Client: I want to understand the surface my 78-residue minibinder covers on a phosphoesterase from Campylobacterota.

The target sequence: MKVAVLSDSHNKVDLTKEAIDFLKSQGAQYLVHAGDLCLKENLELLKESSLPYVCVYGNNDNSLVRLSNEYKIENEPYLFKIEDVKFKLMHLPFYLNADSDVIIFGHTHMFESEYKEGTLFLNPGEICAREKPLSECVLLEINPNEYIINYYSRNINEKEFLKKEIRYDRE

The starting binder: QTKEELVAELQAAYEEALAEIEKAGPGNKEKRREYLDKYFDKVAEIAKPWRALGGSIVEFYQLAFDSYERLKDIVYNQ

Structure prediction before any mutation:
Amino acid sequence: MKVAVLSDSHNKVDLTKEAIDFLKSQGAQYLVHAGDLCLKENLELLKESSLPYVCVYGNNDNSLVRLSNEYKIENEPYLFKIEDVKFKLMHLPFYLNADSDVIIFGHTHMFESEYKEGTLFLNPGEICAREKPLSECVLLEINPNEYIINYYSRNINEKEFLKKEIRYDRE
Amino acid sequence: QTKEELVAELQAAYEEALAEIEKAGPGNKEKRREYLDKYFDKVAEIAKPWRALGGSIVEFYQLAFDSYERLKDIVYNQ
Repeated sequence: MKVAVLSDSHNKVDLTKEAIDFLKSQGAQYLVHAGDLCLKENLELLKESSLPYVCVYGNNDNSLVRLSNEYKIENEPYLFKIEDVKFKLMHLPFYLNADSDVIIFGHTHMFESEYKEGTLFLNPGEICAREKPLSECVLLEINPNEYIINYYSRNINEKEFLKKEIRYDRE
Repeated sequence: QTKEELVAELQAAYEEALAEIEKAGPGNKEKRREYLDKYFDKVAEIAKPWRALGGSIVEFYQLAFDSYERLKDIVYNQ
């Protein structure tokens, strides 16, 4: 299965839309956002994608708490399943005990992938291109025997996403 | 910079945040949350050189967990 993994949109609604549309074009079936959406418009983009989505509050999302009745946005850490795969989603990376199949976090604006003790740890980087002029996202492929991390980055001055692939054997 | 020096920077970041949060006092929740957020950002900055040394990001944040839990408890429960 293919899961779009996003984080740290901040005030960049256009970059968030471009990332969602691109990952959909790459066959994403689910969306996961690790927080710091900051704006209602970014929540709307998740909903308007028509894909099932899971999202947590980041430390800059206090203004979105009043919208919790209109949008699905959860408190970290949030445990859920997509098909038979157990996920733990957080924004602040302080809940990194290996108690799930896939653990996703944000906050640092740095792409990370690490496979340890049967758990995939993943940070998709930053959509907002704040720390560098790169808008970043991931398409996570989950197969019976492997995880494939398709890391995508786009220079904000260019049109194309560049791909870096990382593979882990499951178990 | 070495991993040991970065661990010391983590400890220093915690001690600075604790001092600022305690100085603000329990009556100033908004200021305490501001100092806690500053701590989150400072830890993320220390993570960069740790990663550059080939350090595990999982291990790095596990080192910071007790400090995070203490600061969070003070800000939200005291």

Consultant: It covers a patch of loops and strands. The target's loops offer hydrophobic and aromatic side chains, including L92, P93, F94, Y95, L96 and M110, while neighbouring strands carry the acidic E112 and E114. The binder meets them with its second and third helices and the connecting loop. Every structure and outcome we discuss is computed, not measured.

Client: In the binder's third helix, I57 rests against the target's E112. Would I57H be a gain or a loss for binding?

Consultant: A large predicted loss. The histidine hydrogen-bonds to E112 and reaches the target's T108, but the binder shifts, and its F40 and K48 lose contacts with the target's H107 and M110. The polar ring probably fits only by unseating other parts of the interface. The starting sequence remains the working design.

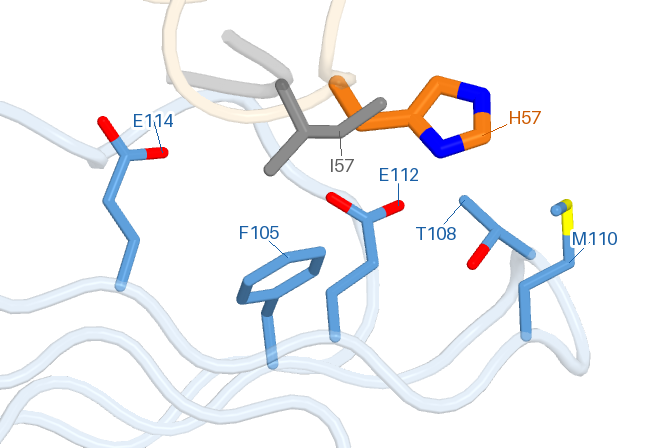
I57H beside the target's T108 and E112, with the old side chain gray, the new one orange and target residues blue. Throughout, dashed lines are the polar contacts of just the one model drawn; the description keeps to bonds found in a majority of the models.

Client: The binder's Y68 lies against the target's F94 and Y95 and hydrogen-bonds to Y95. Tighter or looser binding after Y68M?

Consultant: Looser, by prediction. Methionine only grazes F94 and loses Y95. The binder settles differently, picking up the target's L96 and N97 while its F40 gives up L92 and H107. A flexible chain seems a poor replacement for a ring that both packs and hydrogen-bonds.

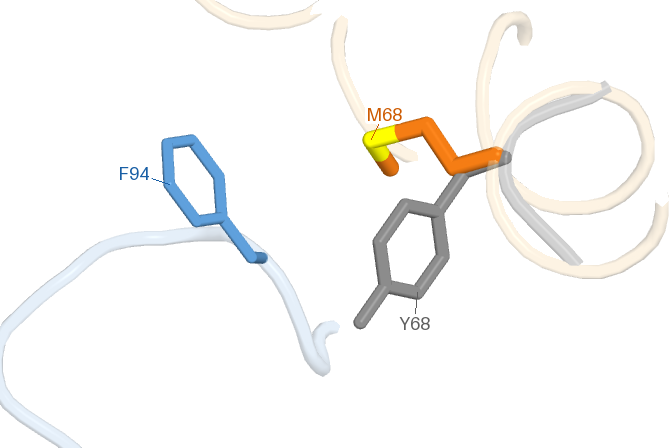
Y68M near the target's F94, with the old binder overlaid on the new pose.

Client: Another binder tyrosine, Y61, sits against the target's P93, F94 and T108. Does Y61F make this a better binder?

Consultant: No, it is predicted to be about the same. Phenylalanine keeps those contacts, suggesting that the ring matters and the hydroxyl is dispensable. The working design keeps its tyrosine.

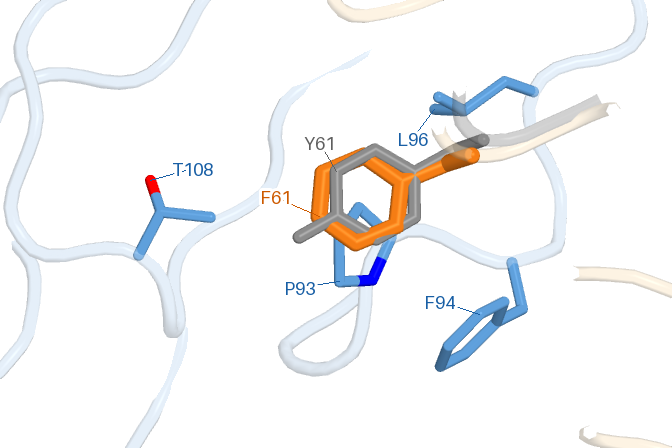
Y61F among the target's P93, F94, L96 and T108.

Client: R51, in the binder's second helix, lies on the target's M110 and E112, forms a salt bridge with E112 and hydrogen-bonds to the backbone of F111. Does R51F make the binder less effective?

Consultant: Yes, far less effective in the prediction. The mutant has no reliable placement on the target, so I can't describe new contacts. Phenylalanine offers neither a positive charge nor a hydrogen-bond donor, which likely explains the loss.

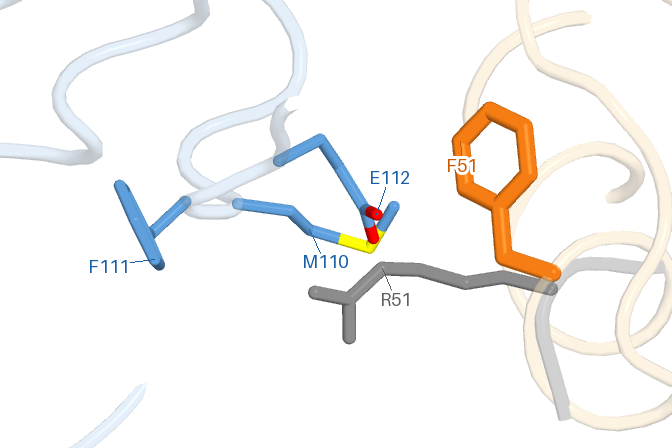
R51F with the target's M110, F111 and E112.

Client: The binder's A64, in the third helix, only brushes the target's F94. How does A64L affect recognition?

Consultant: Predicted recognition suffers. Leucine does pack against F94, but the binder's F40 and Y68 lose their hydrogen bonds to the target, and its V58 leaves the target's L96. The added bulk may hold the helix away from its other partners.

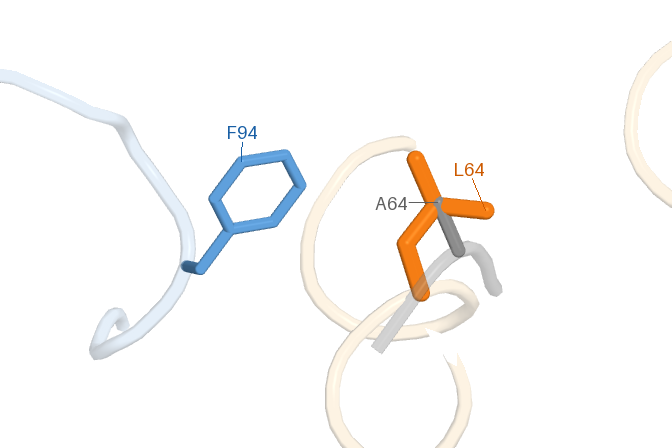
A64L next to the target's F94.

Client: The binder's A44, in the second helix, lightly touches the target's H107 and T108. Can you tell me whether A44L improves affinity?

Consultant: No, predicted affinity drops sharply, and no dependable pose emerges. My inference is that the helix passes too close to this target loop to accommodate a larger side chain.

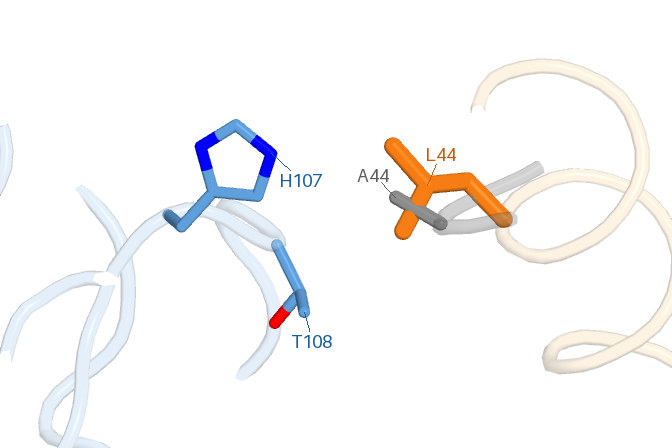
A44L beside the target's H107 and T108.

Client: Q62, in the binder's third helix, makes glancing contact with the target's L96. Is Q62L a gain or a loss?

Consultant: Neither one, as modelled. Leucine merely skims the target's L96 and N97, probably burying too little surface to benefit. The working design is still the starting sequence.

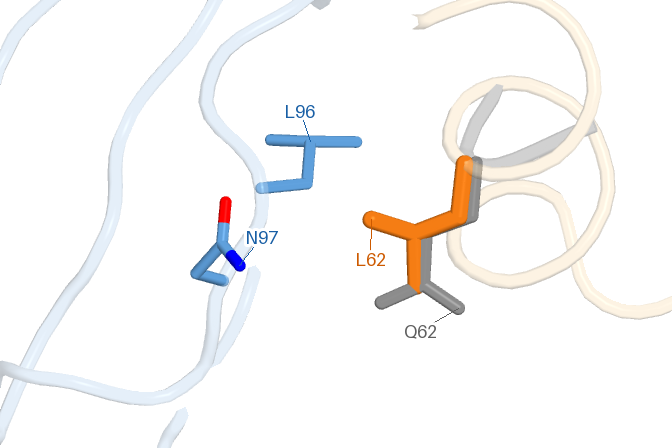
Q62L near the target's L96 and N97.

Client: K23, in the binder's first helix, has no lasting contact with the target. Tighter or looser after K23A?

Consultant: Tighter, the prediction says. Alanine doesn't reach the target either, although the binder's I57 now packs against the target's F105. Alanine suits helices, so an indirect effect on the fold is possible, but the contacts don't explain the gain. This mutant becomes the working design.

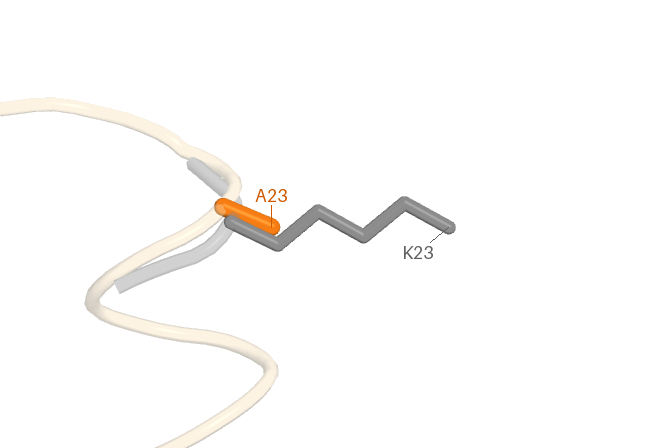
K23A, with no target residue near enough to be drawn.

Client: Back to the binder's Y61, against the target's P93, F94 and T108. Does Y61W give a better binder?

Consultant: No, a much worse one by prediction. Tryptophan keeps those partners and adds the target's L96, but the binder's V58 loses L96, and the binder's E59 loses a salt bridge with the target's K116. Since tyrosine and phenylalanine fare alike, the site seems sized for a single ring.

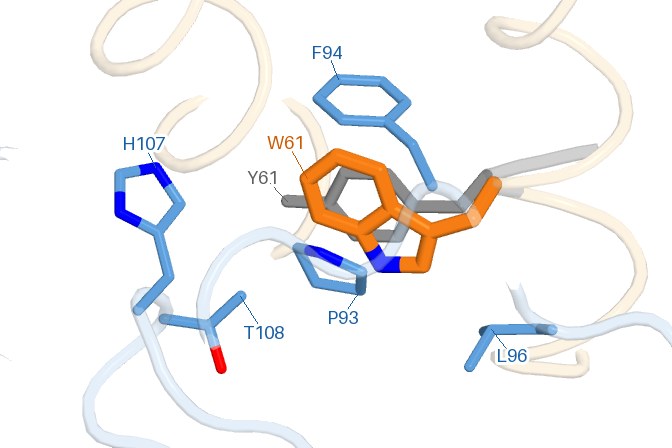
Y61W among the target's P93, F94, L96 and T108.

Client: D37, in the binder's second helix, makes no consistent target contact. Does D37N leave the binder less effective?

Consultant: No, it is expected to be more effective. Asparagine just reaches the target's N59, and the binder's F65 now packs against the target's F94. Removing a negative charge may help near a partly acidic surface, though so faint a contact leaves the reason uncertain. D37N joins K23A in the working design.

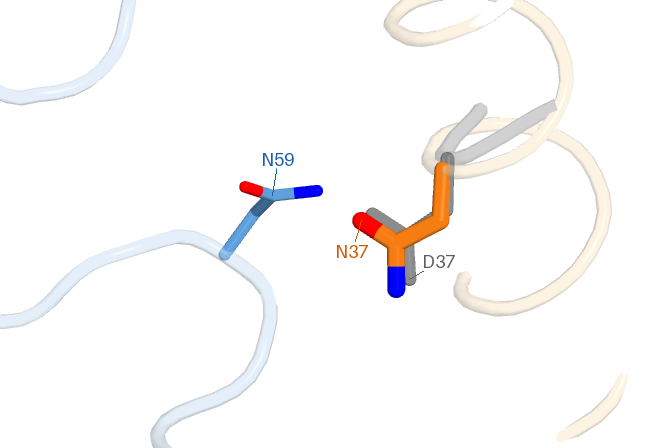
D37N near the target's N59.

Client: S56, in the binder's loop, hydrogen-bonds to the target's E114. What does S56R do to recognition?

Consultant: Recognition suffers in the model. Arginine packs against E114 and forms a salt bridge with it, but also comes close to the target's positively charged K116. That repulsion, or the loss of serine's compact hydrogen bond, may outweigh the new pairing.

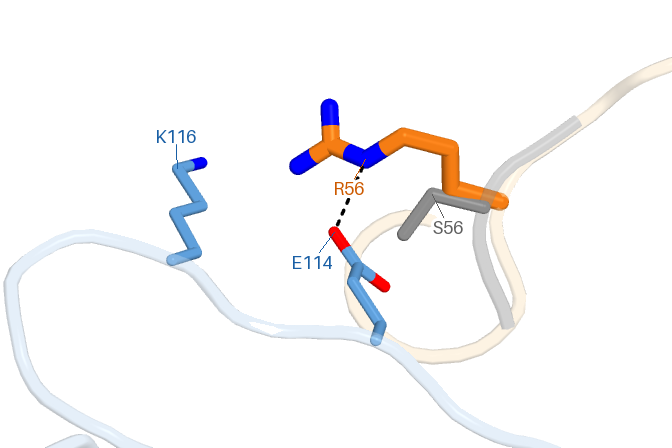
S56R with the target's E114 and K116.

Client: Returning to the binder's A44, which grazes the target's H107 and T108, does A44Y improve affinity?

Consultant: No, computed affinity falls a long way. Tyrosine packs against T108, but the binder's F40 loses its backbone hydrogen bond to H107, and its V58 loses the target's L96. As with leucine, the likeliest problem is lack of room.

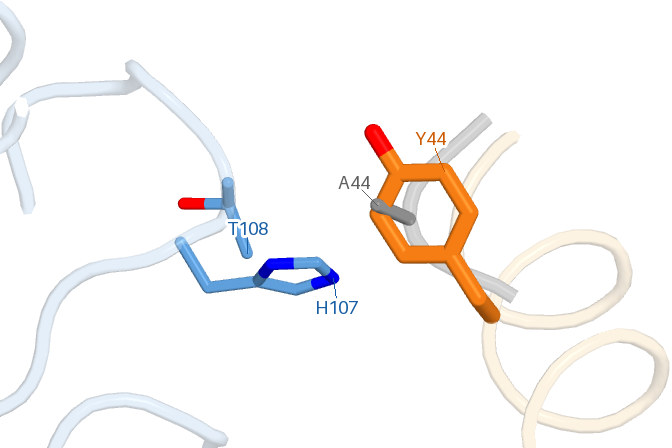
A44Y beside the target's H107 and T108.

Client: And the binder's A64, with its light touch on the target's F94: would A64V be a gain or a loss?

Consultant: A large loss, as predicted. Valine packs against F94, while the binder's V58 again comes away from the target's L96. Both replacements suggest a tight space. Valine may fare worse than leucine because it branches next to the backbone, which is awkward in a helix.

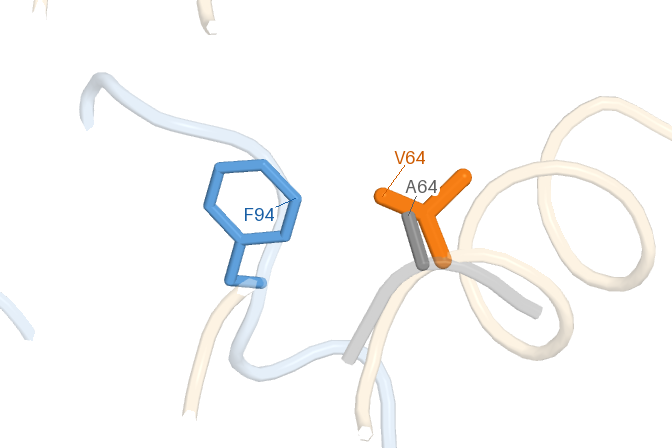
A64V next to the target's F94.

Client: In the working design, the binder's I57 contacts the target's F105 and E112. Tighter or looser after I57F?

Consultant: Looser, according to the prediction. Phenylalanine keeps both and adds the target's P93, L96 and T108, and backbone hydrogen bonds to the target's E114 appear. The contacts alone don't explain the loss. Taken with histidine, it suggests that a flat ring fits here less comfortably than isoleucine.

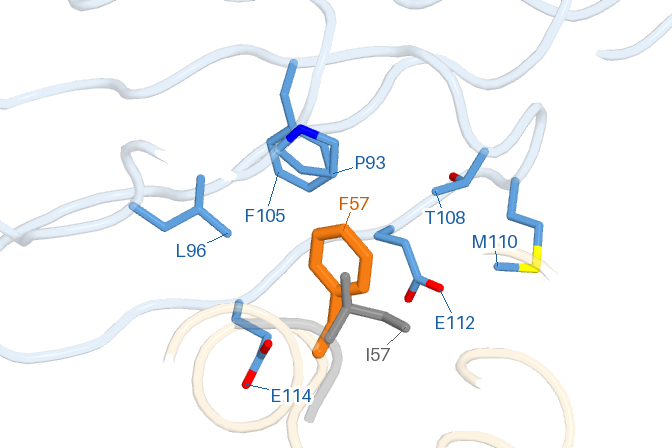
I57F among the target's P93, L96, F105, T108 and E112.

Client: The binder's F65, in the third helix, now rests on the target's F94. Does F65V make a better binder?

Consultant: Yes, it is predicted to. Valine makes only faint contact with F94, so extra packing isn't the explanation. A smaller side chain might ease crowding around that ring, but this is a guess. F65V enters the working design.

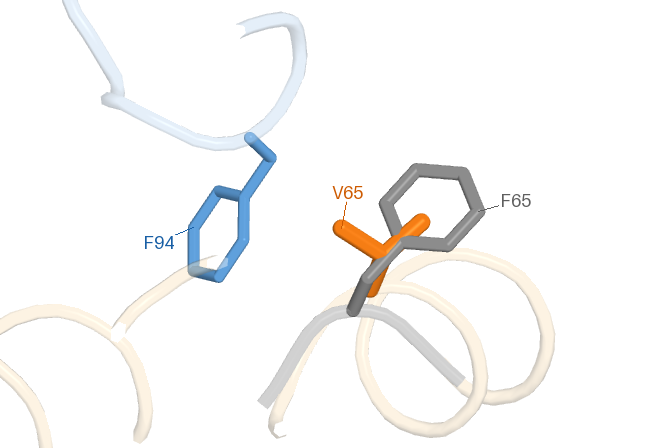
F65V near the target's F94.

Client: Which design is best overall?

Consultant: The one combining K23A, D37N and F65V. Its predicted binding is far better than the starting binder's, and its interface is modelled with confidence.

Its sequence: QTKEELVAELQAAYEEALAEIEAAGPGNKEKRREYLNKYFDKVAEIAKPWRALGGSIVEFYQLAVDSYERLKDIVYNQ

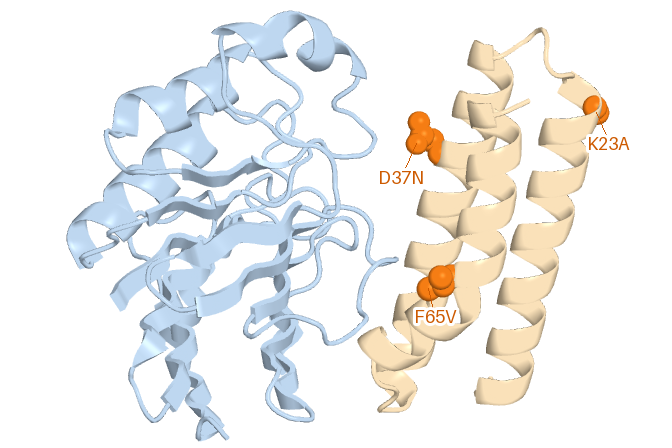
The final complex, with the target pale blue, the binder pale orange and the side chains changed by K23A, D37N and F65V as orange spheres.

Client: So what does this target want from a binder?

Consultant: The predictions favor aromatic side chains around the target's F94. The binder's F40 covers the target's N59, L92 and F94 and makes a backbone hydrogen bond to H107. Position 61 takes tyrosine or phenylalanine against P93, F94 and T108. The binder's Y68 packs on F94 and Y95, and both it and K72 hydrogen-bond to Y95. Nearby, the binder's aliphatic I57 meets the target's F105 and E112, and its V58 meets L96, E114 and F121.

The polar contacts centre on the binder's R51, paired with the target's E112 and the F111 backbone, and on the small S56, bonded to E114. The binder's K48 and E59 also form salt bridges with the target's E131 and K116, respectively, though neither position is varied here.

The predictions disfavor replacing R51 or Y68 with side chains that cannot make their hydrogen bonds, and putting rings at 57, tryptophan at 61 or arginine at 56. They favor keeping alanine at 44 and 64, where the apparent gaps seem too tight to fill. The computed gains come from alanine at 23, asparagine at 37 and valine at 65, which touch the target lightly or not at all and leave the central contacts intact.